A short helix that carries both acidic and basic side chains poses an awkward chemical problem. A binder has to accommodate opposite charges a few turns apart, and burying either without a partner costs the water that stabilized it. Such a helix formed most of this site on a YCII-related domain-containing protein from a Planctomycetota bacterium, and the binder was a nanobody (VHH).

Target sequence: MPYFVVTIEYIQDMSVVEEHTPAHRAFSAGLKERGLLLMSGPFNPRTGGMLLLKAESVNDAVAAFEDDPFKKLDIAKYDIREWIPKVGIELFEQ

Starting nanobody: EVQLVESGGGLVQAGGSLRLSCVASGILFRLGAMAWYRQPPGNERDWVATIRGDNTYYADSVKGRFTVSRDNAKNTLYLQMNSLEPEDTATYYCWDDFRNIWGQGTLVTVSS

All structures and outcomes here were computed, with each predicted complex judged at its interface, and none was measured. Residues are numbered sequentially along each chain, without an antibody numbering scheme.

The target's helical surface presented M14, S15, E18, E19, T21, P22 and R25, with R46 in a nearby loop. The nanobody met it with CDR2, CDR3 and the framework aromatics Y37, W47 and W102. Each design was built on the best one so far, called the reference, and compared with it.

The first design combined T50N in CDR2 with D97Y in CDR3. T50 had rested against target E18, while D97 had formed a salt bridge and a backbone hydrogen bond with target R25. Predicted affinity stood far below that of the starting nanobody, and no reliable binding pose emerged. Tyrosine cannot supply aspartate's negative charge, so the lost ion pair was a plausible cause, although T50N may have contributed.

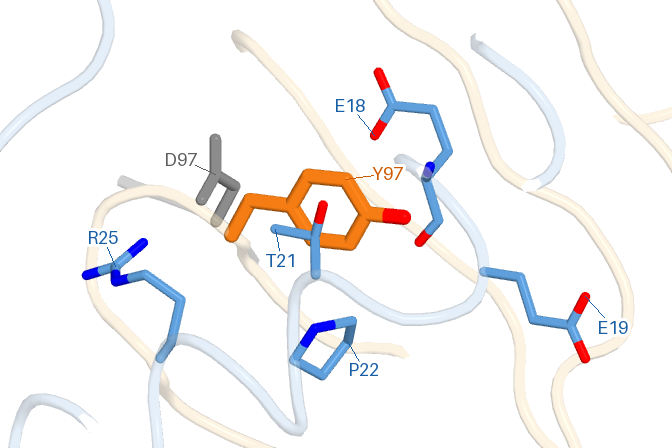
D97Y, laid onto the earlier pose, near target E18, E19, T21, P22 and R25, with the old side chain gray, the new one orange and target residues blue. In every panel, a dashed line is a polar contact in that particular model; only those that persist from model to model count as bonds in the text.

Next came G32N in CDR1 and F98Y in CDR3. G32 had made no lasting contact, and F98 had only grazed target R25. The pair had essentially no predicted effect on binding and was not kept. N32 stayed off the target, while Y98 made a backbone hydrogen bond to R25. An extra hydrogen bond can be worth little when it merely replaces one to water.

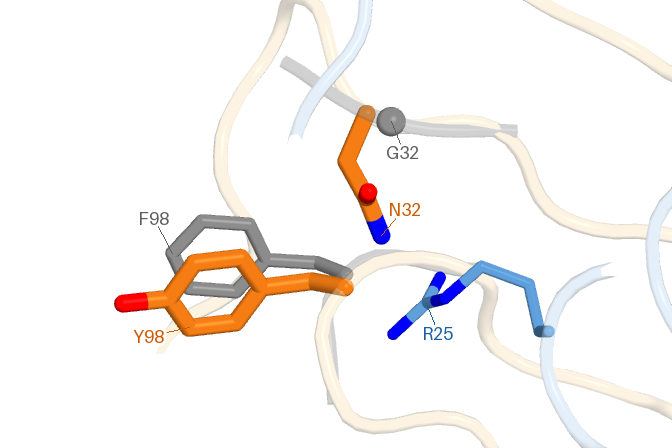
F98Y and G32N, with target R25.

F98D exchanged the same lightly touching ring for a small acid. This variant was predicted to bind better and became the reference. D98 made no steady contact, binder D97 lost its backbone hydrogen bond while keeping its salt bridge, and binder R52 now lay near the like charge of target R25. These contacts did not explain the gain, though added negative charge may have helped at longer range.

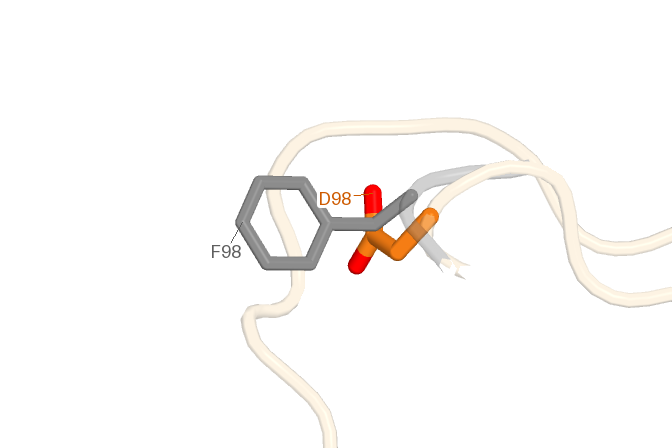
F98D, with no target residue close enough to draw.

N100S shortened a CDR3 side chain that had packed against target R25. The modelled complex was likely looser than the reference, so the design was set aside. Serine only brushed R25, suggesting that some useful packing had gone with the larger amide.

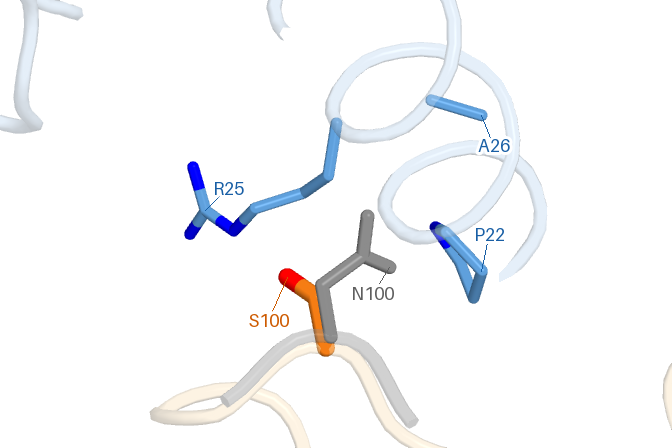
N100S, with target P22, R25 and A26.

R52K and D97F altered charged residues in CDR2 and CDR3. R52 had formed a salt bridge with target E18 and lain against target R46, and D97 had paired with target R25. The computed verdict was strongly unfavorable, with no dependable pose. Lysine keeps the positive charge but lacks arginine's flat, multiply hydrogen-bonding tip, and phenylalanine has no charge, so both ion pairs may have suffered.

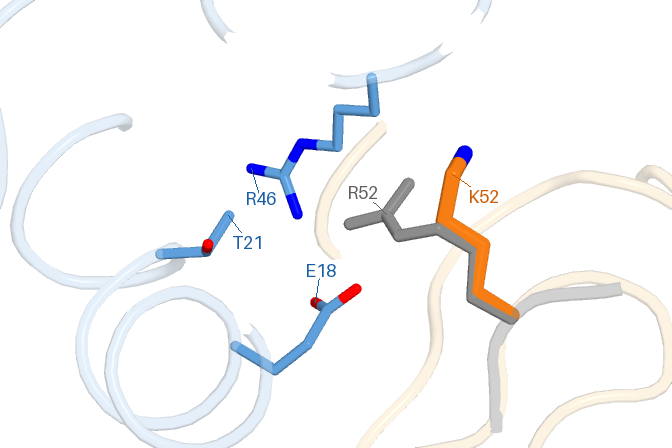
R52K, laid onto the earlier pose, with target E18, T21 and R46.

T50R and N100Y enlarged the residues that had packed on target E18 and R25, respectively. The prediction was severely impaired binding, and the nanobody could not be placed with confidence. An arginine near a glutamate looks attractive, but opposite charges help only if there is room for them. Crowding at either position was a possible cause.

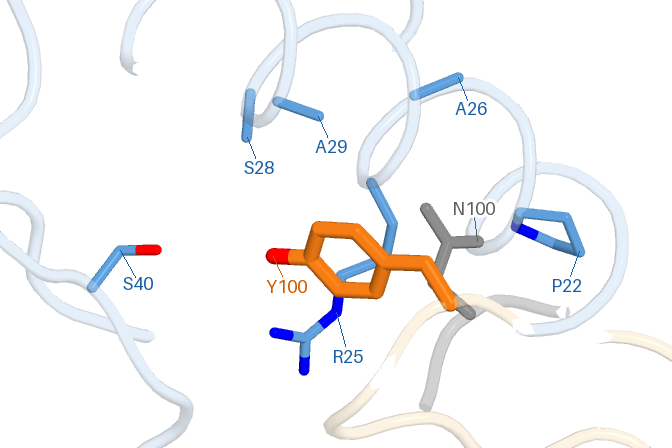
N100Y, with target P22, R25, A26, S28, A29 and S40.

R52Y, made alone, removed the arginine that had paired with target E18 while sitting near target R25 and R46. Predicted affinity fell below that of the reference. Y52 packed on target P42 and N44 and hydrogen-bonded to the P42 backbone. The rest of the interface shifted: binder Y37 moved its hydrogen bond from the backbone of target E19 to that of E18, binder Y57 lost target S15 and E18, and binder D46 approached the like charge of E19. The salt bridge had apparently been worth more than the new contacts and the relief from neighboring positive charges.

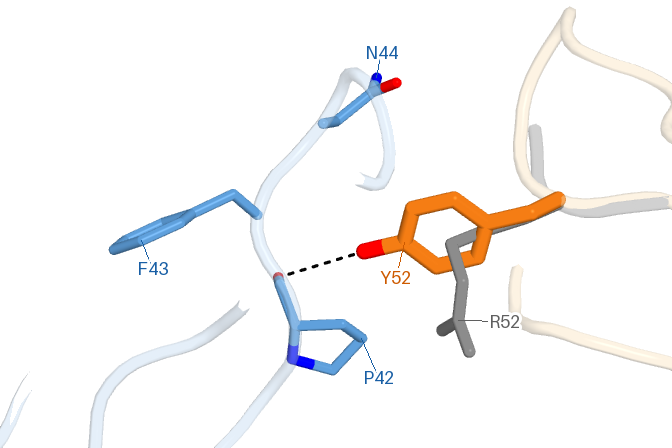
R52Y, with the old binder laid onto the new pose, beside target P42, F43 and N44.

In CDR1, F29H was paired with A33R. F29 had no consistent target contact, and A33 had just reached target E18. The predicted effect was highly unfavorable, leaving no credible pose. A long cation at position 33 may have crowded E18 or been repelled by the target's arginines, though losing F29 could also have disturbed the loop.

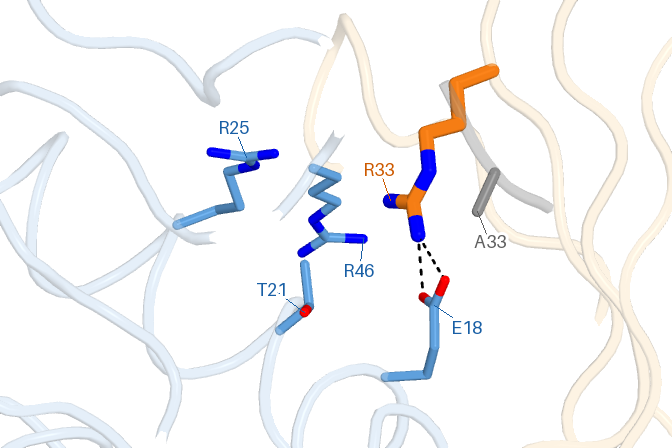
A33R, with target E18, T21, R25 and R46.

R52H and W95F replaced the partner of target E18 and a CDR3 tryptophan that had covered target T21 and P22. This variant was expected to bind much worse, and its placement was uncertain. Histidine is short and mostly neutral, making it a poor substitute in a salt bridge, while phenylalanine offers less surface than tryptophan. Either loss could have mattered.

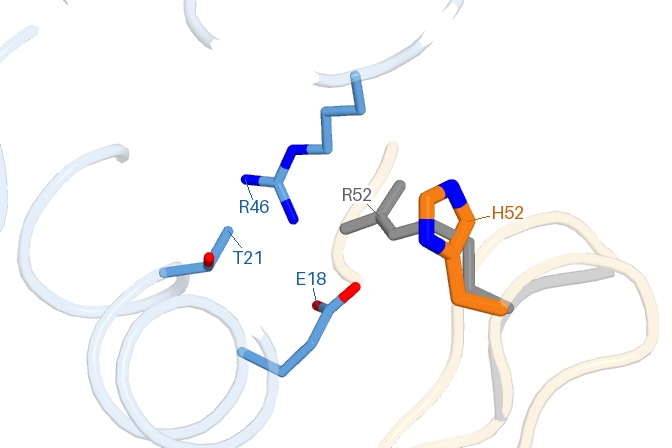
R52H, laid onto the earlier pose, with target E18, T21 and R46.

W95F was then combined with N100T, changing the residues that had lain against target T21 and P22 and against target R25. The computed complex was likely far looser than the reference, with no trustworthy pose. Two poor designs sharing W95F suggested that the larger ring mattered, but the replacement was never tested alone.

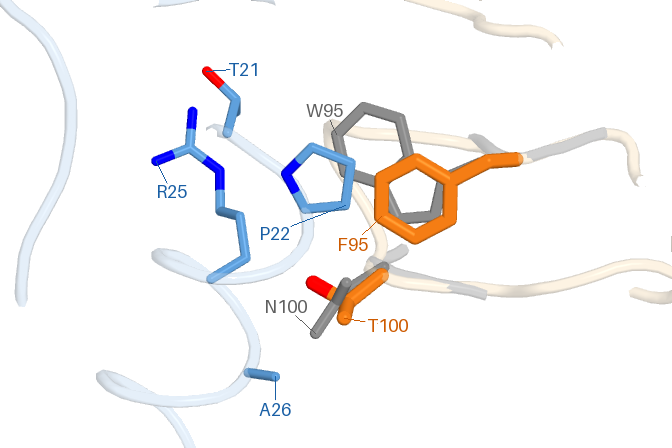
W95F and N100T, laid onto the earlier pose, with target T21, P22, R25 and A26.

T50I and Y57R both lay in CDR2, where T50 had touched target E18 and Y57 had spread across target M14, S15 and E18. The computed assessment was sharply unfavorable. I50 still packed on E18, but R57 retained only M14. Binder W95 lost target T21, and binder Y37 and D46 shifted as they had with R52Y. A flexible arginine probably could not replace the tyrosine's flat surface, although the share due to T50I was unknown.

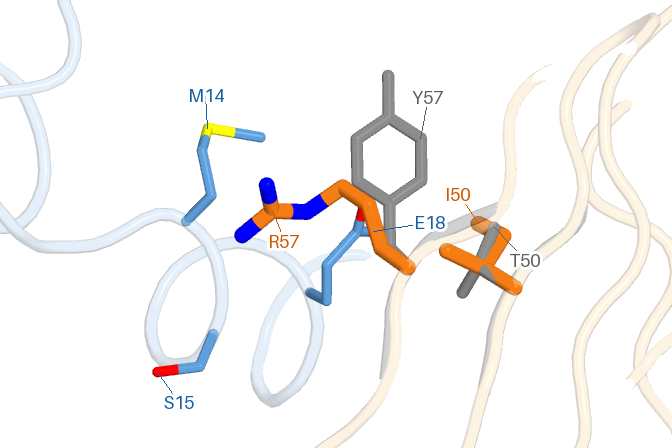
Y57R and T50I, with the old binder laid onto the new pose, beside target M14, S15 and E18.

Y57N changed only that tyrosine, with its contacts to target M14, S15 and E18. The model indicated impaired binding. N57 had no steady hold on the target, and binder Y37 again switched to the backbone of target E18 as binder D46 neared target E19. The ring thus seemed both to supply packing and to help seat the nanobody on the helix.

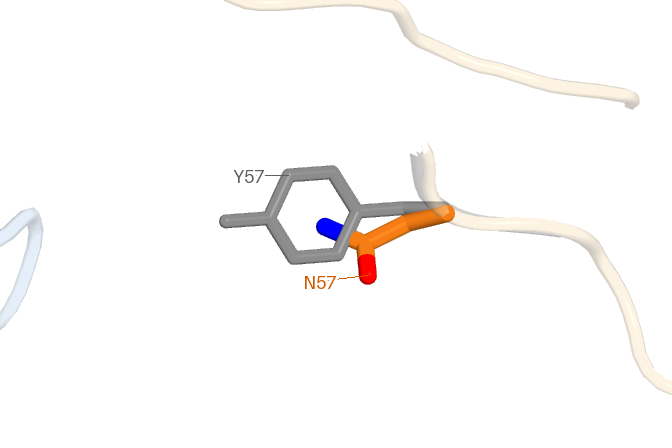
Y57N, with the old binder laid onto the new pose and no target residue close enough to draw.

Y57F removed the hydroxyl from the ring over target M14, S15 and E18, while N100K replaced the amide against target R25. Predicted affinity stood far below that of the reference, and no convincing pose was found. Lysine beside R25 would invite repulsion, but a role for the tyrosine hydroxyl could not be excluded.

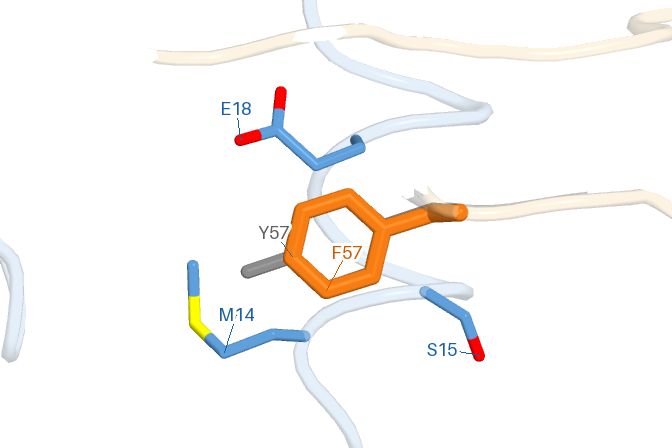
Y57F, laid onto the earlier pose, with target M14, S15 and E18.

A33G was combined with N100S, trimming the CDR1 residue that had grazed target E18 and the CDR3 residue that had packed on target R25. The predicted effect was favorable, and this design became the reference, carrying both replacements along with F98D. G33 made no steady contact, and S100 touched R25 only lightly. Because N100S alone had been unfavorable on the same background, the comparison pointed to A33G, at least alongside serine. Removing a methyl group may have eased the fit near E18 or freed the backbone.

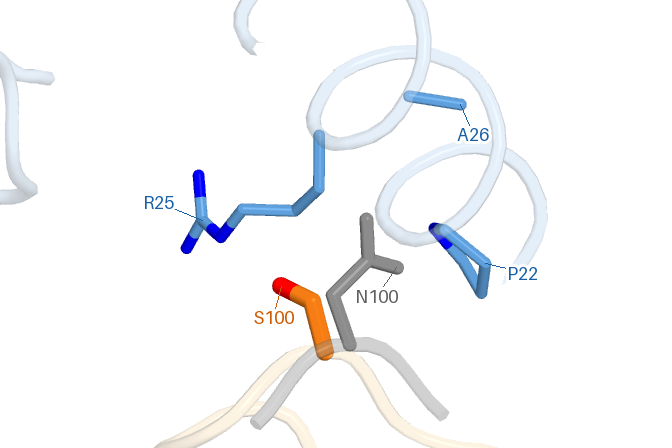
N100S, with target P22, R25 and A26.

L31K in CDR1 came with R99F in CDR3. L31 had made glancing contact with target N44, and R99 had no stable target contact. The variant was predicted to bind better and became the new reference. Neither K31 nor F99 touched the target consistently, so direct contacts offered no explanation. A change in loop shape or charge distribution was possible, but neither replacement could be credited separately.

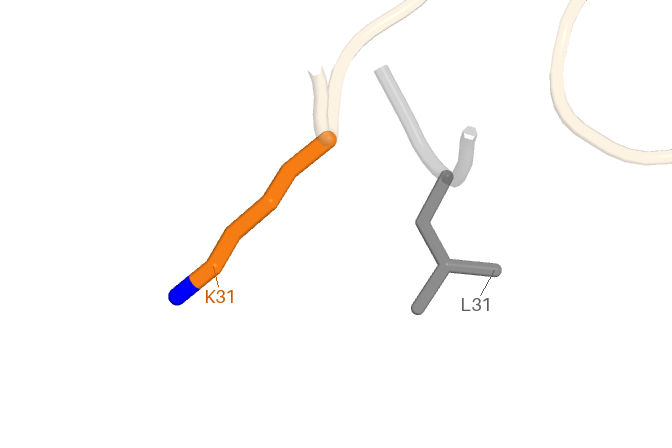
L31K, with the old binder laid onto the new pose and no target residue close enough to draw.

W95Q and S100V both fell in CDR3. In the reference, W95 packed on target T21, P22 and R25, and S100 skimmed R25. The modelled complex was likely much looser, with no reliable pose, and the design was dropped. Glutamine lacks the broad ring face that suits a proline, which fitted the earlier results with W95F, although valine may have added to the loss.

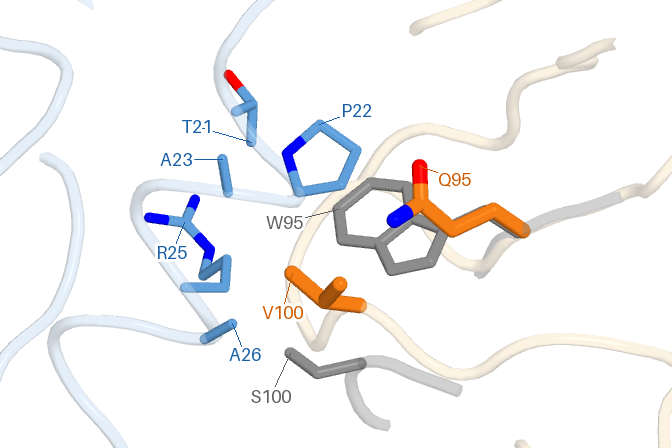
W95Q and S100V, laid onto the earlier pose, with target T21, P22, A23, R25 and A26.

The best design overall carried L31K, A33G, F98D, R99F and N100S. It had a confidently modelled interface and was predicted to bind far better than the starting nanobody.

Final nanobody: EVQLVESGGGLVQAGGSLRLSCVASGILFRKGGMAWYRQPPGNERDWVATIRGDNTYYADSVKGRFTVSRDNAKNTLYLQMNSLEPEDTATYYCWDDDFSIWGQGTLVTVSS

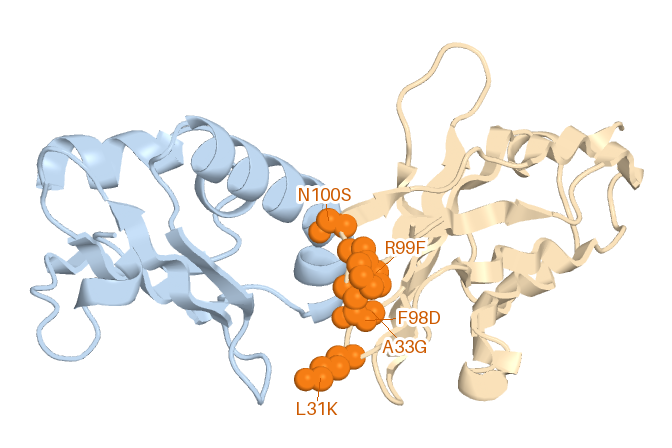
The final complex, with the target pale blue, the binder pale orange and side chains that differ from the start as orange spheres.

For this target, the predictions favored a charged partner for each of two helix residues: binder R52 for target E18 and binder D97 for target R25. They also favored broad aromatic cover, with binder Y57 over target M14, S15 and E18, and binder W95 over target T21, P22 and R25. The evidence was most direct for R52 and Y57, since D97 and W95 were only replaced in combinations. In the framework, which was never varied, Y37 hydrogen-bonded to the backbone of target E19, Y37 and W102 packed on target P22, and W47 covered target S15 and E19.

Around that core, the predictions favored small side chains: threonine at binder position 50, and glycine at 33 together with serine at 100. Designs that put bulk or positive charge at those positions, shrank the core aromatics or broke either salt bridge were predicted to bind worse. The computed gains came from the edge of the interface, including an acid at binder position 98, through replacements that made no firm target contact themselves.